User: A tryptophan on a β-strand marks the site I'm studying on RsfS, the bacterial ribosomal silencing factor. How does my nanobody meet it?

Target: MNNLDIAKAIGKAAQDKKASRLVIQDLRNRSDICDYQVVCSASSDRQTQAICSSIEEYLKKNLQVRPIAIEGKQTGHWILIDYGSVIVHVFLEEIRDYYALEDLWSDADLVHLED

Starting nanobody: QVQLVESGGGSVQAGGSLRLSCAASGNTDNVKVYGWFRQAPGKEREGVAALSIIRGKAYYADSVKGRFTVSLDNAKNTVYLQMNSLKPEDTALYYCAATDSPLALWYFQAKFWDYWGQGTQVTVSA

Co-folded model of the target and the binder:
Amino acid sequence: MNNLDIAKAIGKAAQDKKASRLVIQDLRNRSDICDYQVVCSASSDRQTQAICSSIEEYLKKNLQVRPIAIEGKQTGHWILIDYGSVIVHVFLEEIRDYYALEDLWSDADLVHLED
Amino acid sequence: QVQLVESGGGSVQAGGSLRLSCAASGNTDNVKVYGWFRQAPGKEREGVAALSIIRGKAYYADSVKGRFTVSLDNAKNTVYLQMNSLKPEDTALYYCAATDSPLALWYFQAKFWDYWGQGTQVTVSA
């Protein structure tokens, strides 16, 4: 199982819970922190938490992959899910706009999920 | 609150080495990331190195990779920056920083860091 497959599975699980503005950035050769960064958002803390749970359950059941750490799930304002070489951010929309996280690598290649 | 006190700065000739220390005290159990920043005269403060407590991994700015090493002594709550093969361009005021936010690991930007030391001067002469 490669890290691209993990990133795509995360994206699918997030879409199943109607995450908005889903972006997968290929950060290989741009960051030492991870190979892929997944950023998505939701309109409520309950939805961000549901997205996080969907990702955790889907990867556990289908790929037997568990995160190293999850931060921010209790508040649901900014959830970080650390899968090692794949990092996931699930934001409330207004929090995402404030930090503009993906702008740090605005020229990164994007991974597109297939229709 | 977390308090950070740097030491170990000084003057050294190019090619030399220094080790900076950062003693951390206060409520350190929640710290997620320790880091080192530097600021040269007339320049913006820039990130140098970060140590993620959660991942047990160190991350470096490109300008210092292979020359600097960050580490932590948990027993002493002390973060170190070993600086080898020093260059005049490394001359700066070096700051220790810490945060209980997971975000700082992904960004060498000062706005993501909660706690700061007063800095220790490193001067590298040609």

Advisor: That tryptophan, target W78, lies against binder L103. Also in CDR3, binder W106, Y107 and F112 cover mostly hydrophobic surface, while binder K32, R55 and K65 pair with target E71, D82 and D32, respectively. Numbering is sequential along each chain, not an antibody scheme. All structures and outcomes here are computed, not measured.

User: Does F112→L hurt the nanobody's binding?

Advisor: No, predicted binding is essentially unchanged. Phenylalanine rests on target Y99 and leucine finds no lasting partner, so that contact seems dispensable in this design. The start remains the baseline.

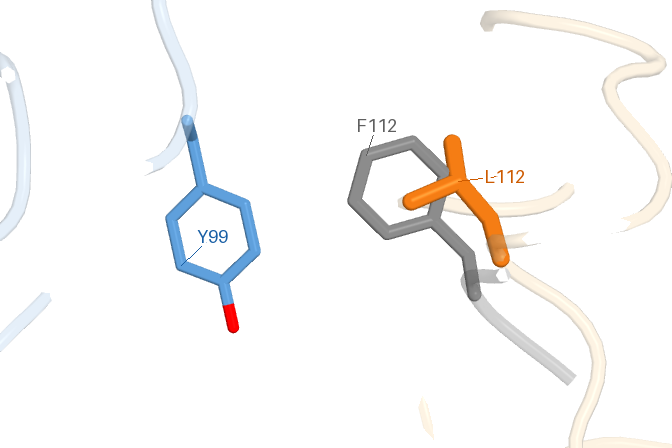
F112→L beside target Y99, with the old side chain gray, the new one orange and the target's residues blue. These views use one predicted model apiece and draw its polar contacts as dashes; the text goes by what most predictions agree on, which may be fewer bonds.

User: Is P102→R likely to be harmful?

Advisor: No, it is predicted to help, and it enters the baseline. This CDR3 proline sits against target E71, whereas arginine only grazes E71 and W78, so the contacts don't explain the gain.

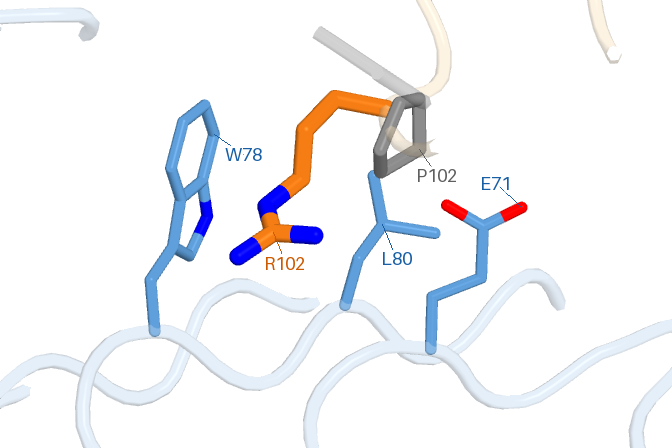
P102→R with target E71, W78 and L80.

User: With W106→D, would the binder hold on more firmly?

Advisor: No, less firmly in the prediction. In the baseline, tryptophan leans on target H89 and L101; with aspartate, no reliable binding arrangement emerges. A small, charged group probably suits this largely nonpolar patch poorly.

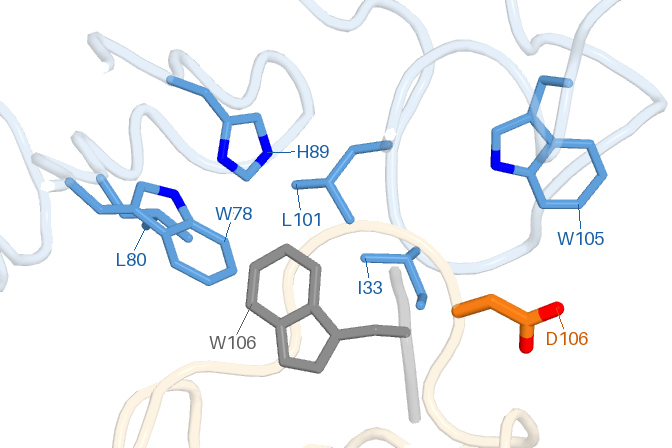
W106→D with target residues including H89 and L101.

User: Judge K57→R: does binding drop?

Advisor: Yes, computed binding drops. Either side chain at this CDR2 position merely brushes target D32, leaving the cause unclear.

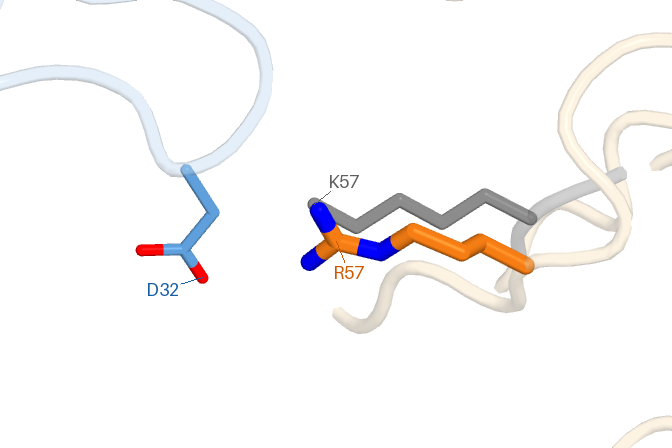
K57→R near target D32.

User: Does R102→L + W106→Y + K111→P hurt binding?

Advisor: No, modelled binding stays about level, and the baseline stands. Leucine meets target L80 and hydrogen-bonds through its backbone to E71, which binder S101 now bonds too. Tyrosine adds target I33, I87 and W105 to tryptophan's partners. However, proline gives up lysine's faint contact with target Y98 and Y99, and binder F112 leaves target L101. Gains and losses across CDR3 may cancel.

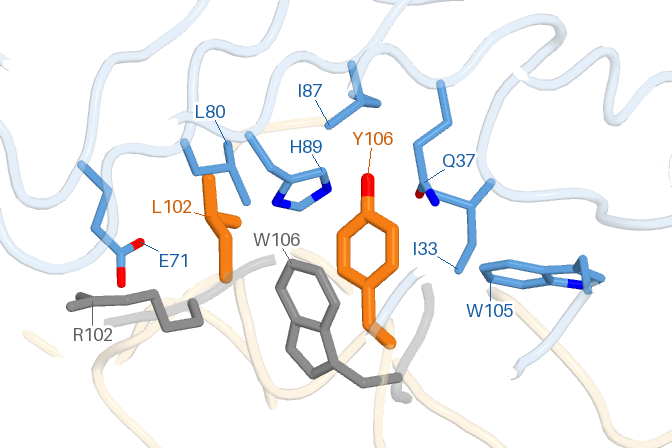
W106→Y + R102→L with target residues including I33, E71, L80 and H89.

User: Is R55→H + L103→I + F112→R likely to be harmful?

Advisor: Yes, severely, by prediction, and the complex cannot be placed with confidence. In the baseline, CDR2's R55 forms a salt bridge with target D82 and hydrogen-bonds to the backbone of I33 and G84. Binder L103 covers target L80, and binder F112 covers target Y99 and L101. Histidine lacks arginine's reach and dependable charge, but any of the three mutations could be responsible.

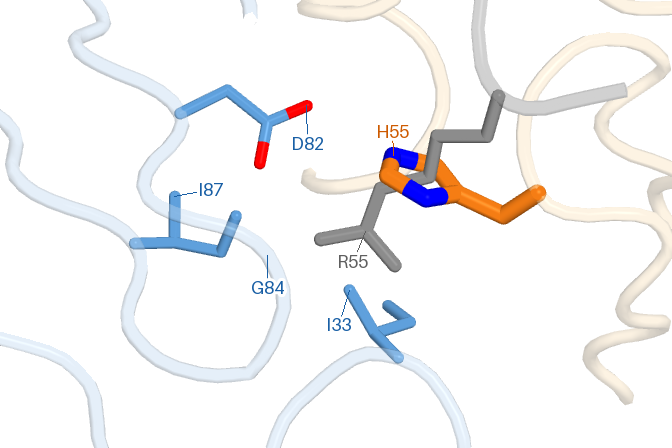
R55→H with target I33, D82, G84 and I87.

User: Would R102→L + W106→Y + K111→R give a firmer hold?

Advisor: Yes, a firmer predicted hold, and all three join the baseline. Leucine replaces arginine's glancing contacts by nestling against target A69, E71 and L80, with a backbone hydrogen bond to E71. Tyrosine keeps target H89 and L101, adds L104 and hydrogen-bonds to Q37. Binder R111 bonds to the backbone of target Y99, which lysine only skims. This variant differs from the earlier leucine-tyrosine one only at 111, so arginine outperforms proline there, plausibly through that bond.

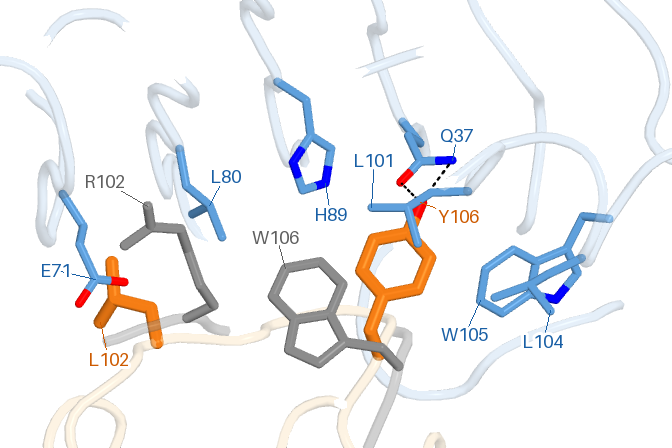
W106→Y + R102→L with target residues including Q37, E71, L80 and H89.

User: Judge F108→G: does binding fall?

Advisor: No, predicted binding climbs, and the glycine is kept. Neither residue at this CDR3 position steadily touches the target, but hydrogen bonds appear from binder Y106 to target H89 and from binder Y107 to target D32. Glycine may let the loop settle more favorably.

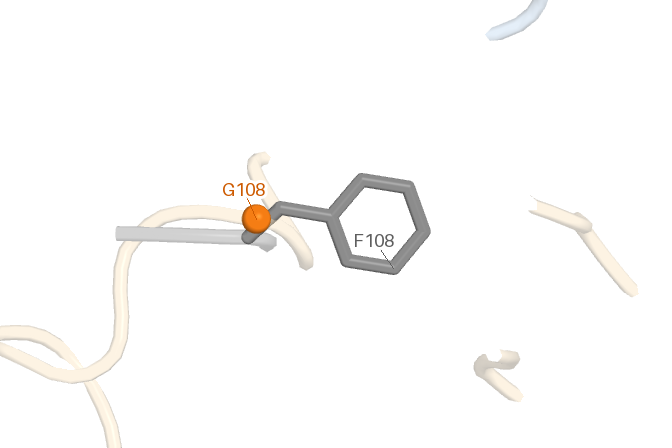
F108→G, with no target residue near enough to draw.

User: Does F112→L hurt on this baseline?

Advisor: Yes, it weakens modelled binding. The ring now spans target W78, Y99 and L101, and leucine holds none of them. Binder Y107 also loses its hydrogen bond to target D32 and its contact with I33. The once neutral mutation probably costs more because phenylalanine now does more.

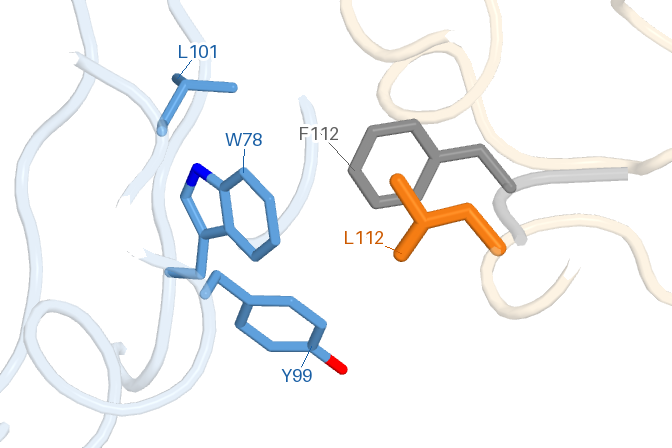
F112→L with target W78, Y99 and L101.

User: Is Y106→M + R111→K + F112→Y likely to do harm?

Advisor: Yes, a large loss is predicted. Methionine lacks tyrosine's hydrogen bonds to target Q37 and H89, lysine loses the bond to target Y99, and binder Y112 only grazes target L101. Binder D62 also approaches the like-charged target D32. New contacts from binder L105 and Y107 apparently cannot compensate, though no single mutation can be blamed.

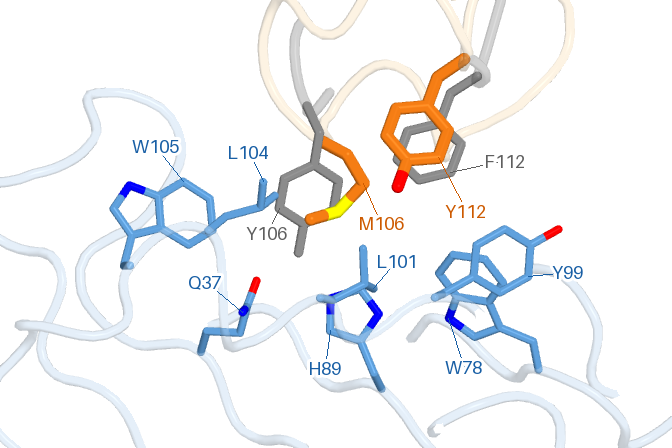
Y106→M + F112→Y with target residues including Q37, W78, H89 and L101.

User: With S101→G + L105→I + Y106→W, would the grip be firmer?

Advisor: No, it is expected to loosen. Within CDR3, glycine loses serine's hydrogen bond to target E71, and position 105 stays marginal. Tryptophan makes broad contact, including target I33, C34 and I87, but lacks tyrosine's bonds to Q37 and H89. The missing hydroxyls may matter, although their effects aren't separated.

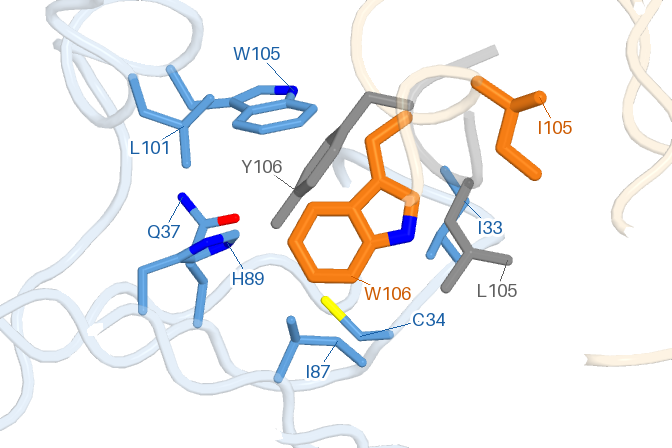
Y106→W + L105→I with target residues including I33, Q37 and H89.

User: Judge L102→F: does binding drop?

Advisor: Yes, it drops in the prediction. Phenylalanine retains leucine's contacts with target A69, E71 and L80, but binder Y107 loses its bond to target D32. Perhaps the bulkier ring nudges the loop.

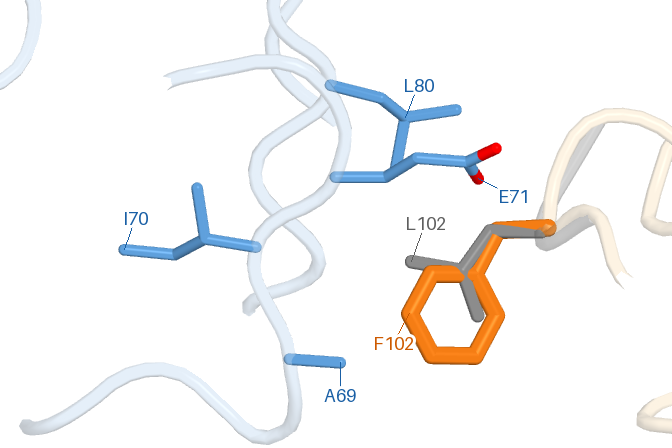
L102→F with target A69, I70, E71 and L80.

User: Does L102→K hurt binding?

Advisor: Yes, computed binding suffers greatly. Lysine gains a salt bridge with target D82 but leaves L80. The charge pair may not repay the cost of drawing lysine out of water into leucine's place.

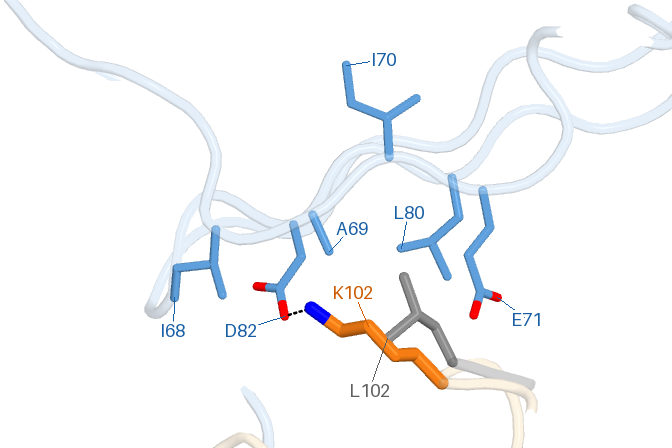
L102→K with target residues including A69, E71, L80 and D82.

User: Is T99→S likely to be harmful?

Advisor: No, a large benefit is predicted, making this the baseline. Neither side chain at this CDR3 position has a stable target contact, yet binder K32 regains its salt bridge with target E71. Removing a methyl group may help indirectly, through loop shape.

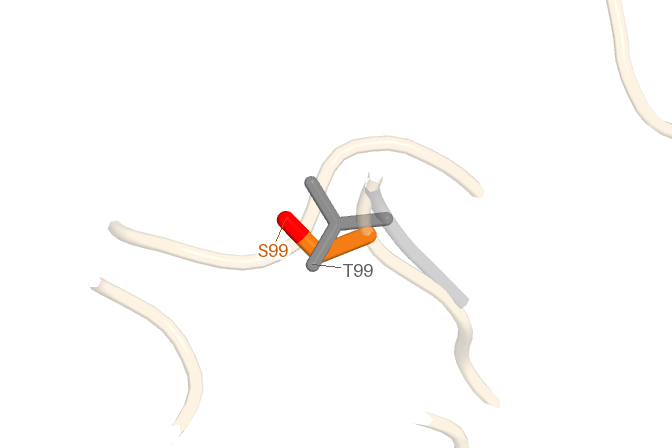
T99→S, with no target residue within drawing range.

User: Would L102→K hold more firmly now?

Advisor: No, far less firmly, as modelled. Lysine pairs with target E71 and keeps L80, but loses A69 and the backbone bond to E71. Binder R111 also releases target Y99. Since arginine beats proline here earlier, charge alone seems an incomplete explanation; leucine probably just fits better.

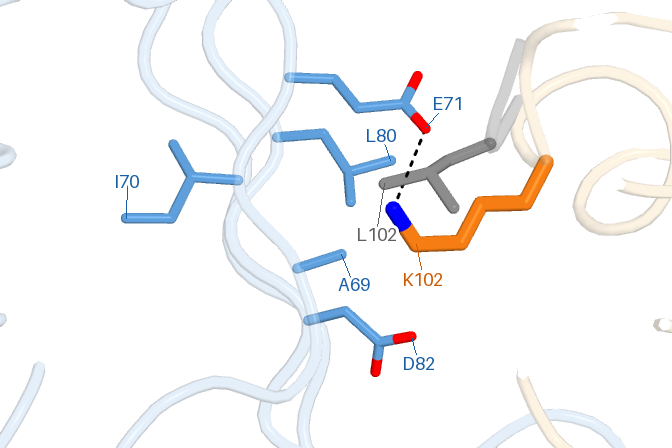
L102→K with target A69, I70, E71, L80 and D82.

User: Judge I54→V + A104→G + A110→P: does binding decline?

Advisor: No, predicted binding rises, and all three carry forward. In CDR2, valine skims target I68 and A69 as isoleucine does, while CDR3 positions 104 and 110 have no steady partners before or after. Binder framework residue Y60 gains a backbone hydrogen bond to target D32, and binder Y106 loses its packing against target Q37. The loops may shift subtly, but credit cannot be divided.

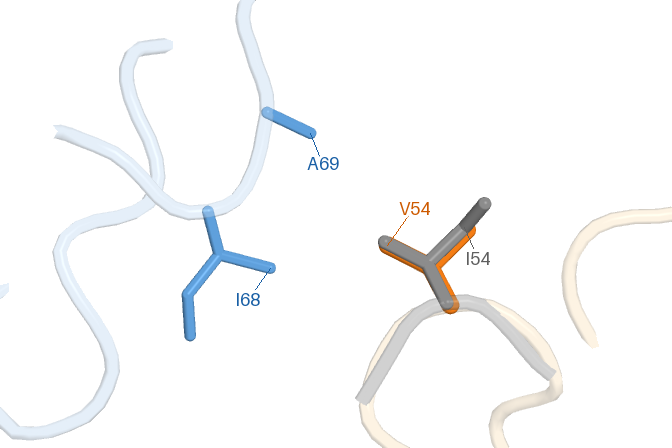
I54→V beside target I68 and A69.

User: Does Y106→R hurt binding?

Advisor: Yes, heavily, in the prediction. Arginine keeps the hydrogen bond to target Q37 and contact with W105, but loses I33, H89 and L101. Binder Y60 and F112 also let go of target D32 and W78, respectively. This patch seems to want an aromatic ring as well as a polar tip.

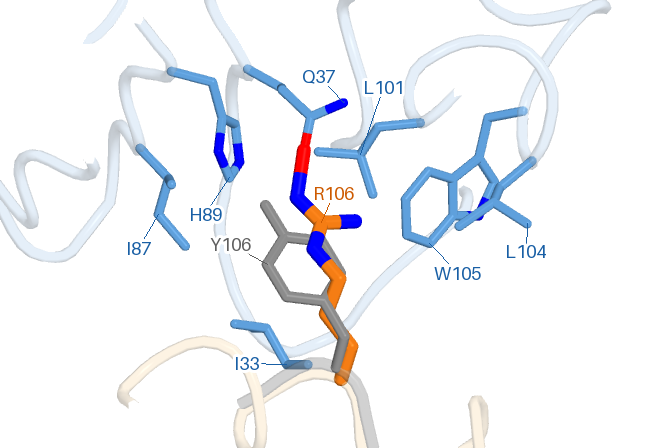
Y106→R with target residues including I33, Q37, H89 and W105.

User: Which design is best overall?

Advisor: The one carrying I54→V + T99→S + P102→L + A104→G + W106→Y + F108→G + A110→P + K111→R. It is predicted to bind far better than the start, with a confidently modelled interface.

Final nanobody: QVQLVESGGGSVQAGGSLRLSCAASGNTDNVKVYGWFRQAPGKEREGVAALSIVRGKAYYADSVKGRFTVSLDNAKNTVYLQMNSLKPEDTALYYCAASDSLLGLYYGQPRFWDYWGQGTQVTVSA

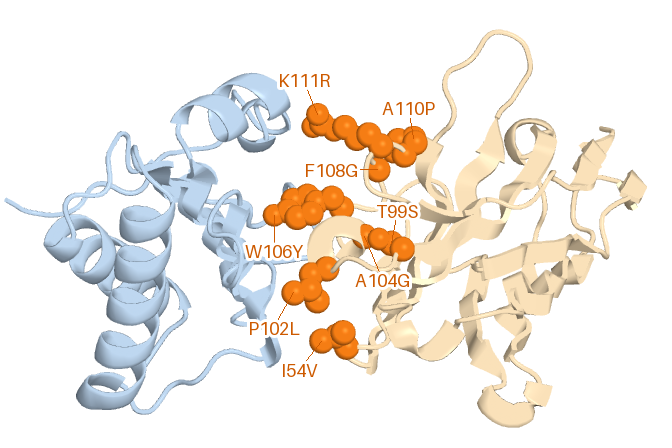
The final complex, target pale blue and binder pale orange, with side chains that differ from the start as orange spheres.

User: What does this target want from a binder?

Advisor: The predictions favor a hydrophobic center edged with polar bonds. At binder 106 they prefer tyrosine, covering target I33, L101 and W105 while bonding to Q37 and H89. They favor leucine at 102, against target A69 and L80, and phenylalanine at 112, against target W78 and L101. Around these, binder K32 and S101 engage target E71, binder R55 pairs with target D82, binder Y107 bonds to target D32, and binder R111 reaches target Y99's backbone.

Away from direct contact, the predictions favor the smaller serine at binder 99 and glycine at 108. They disfavor charged residues at 106, lysine or phenylalanine at 102, and losing the ring at 112 once it is well seated. A new salt bridge does not by itself mean stronger predicted binding.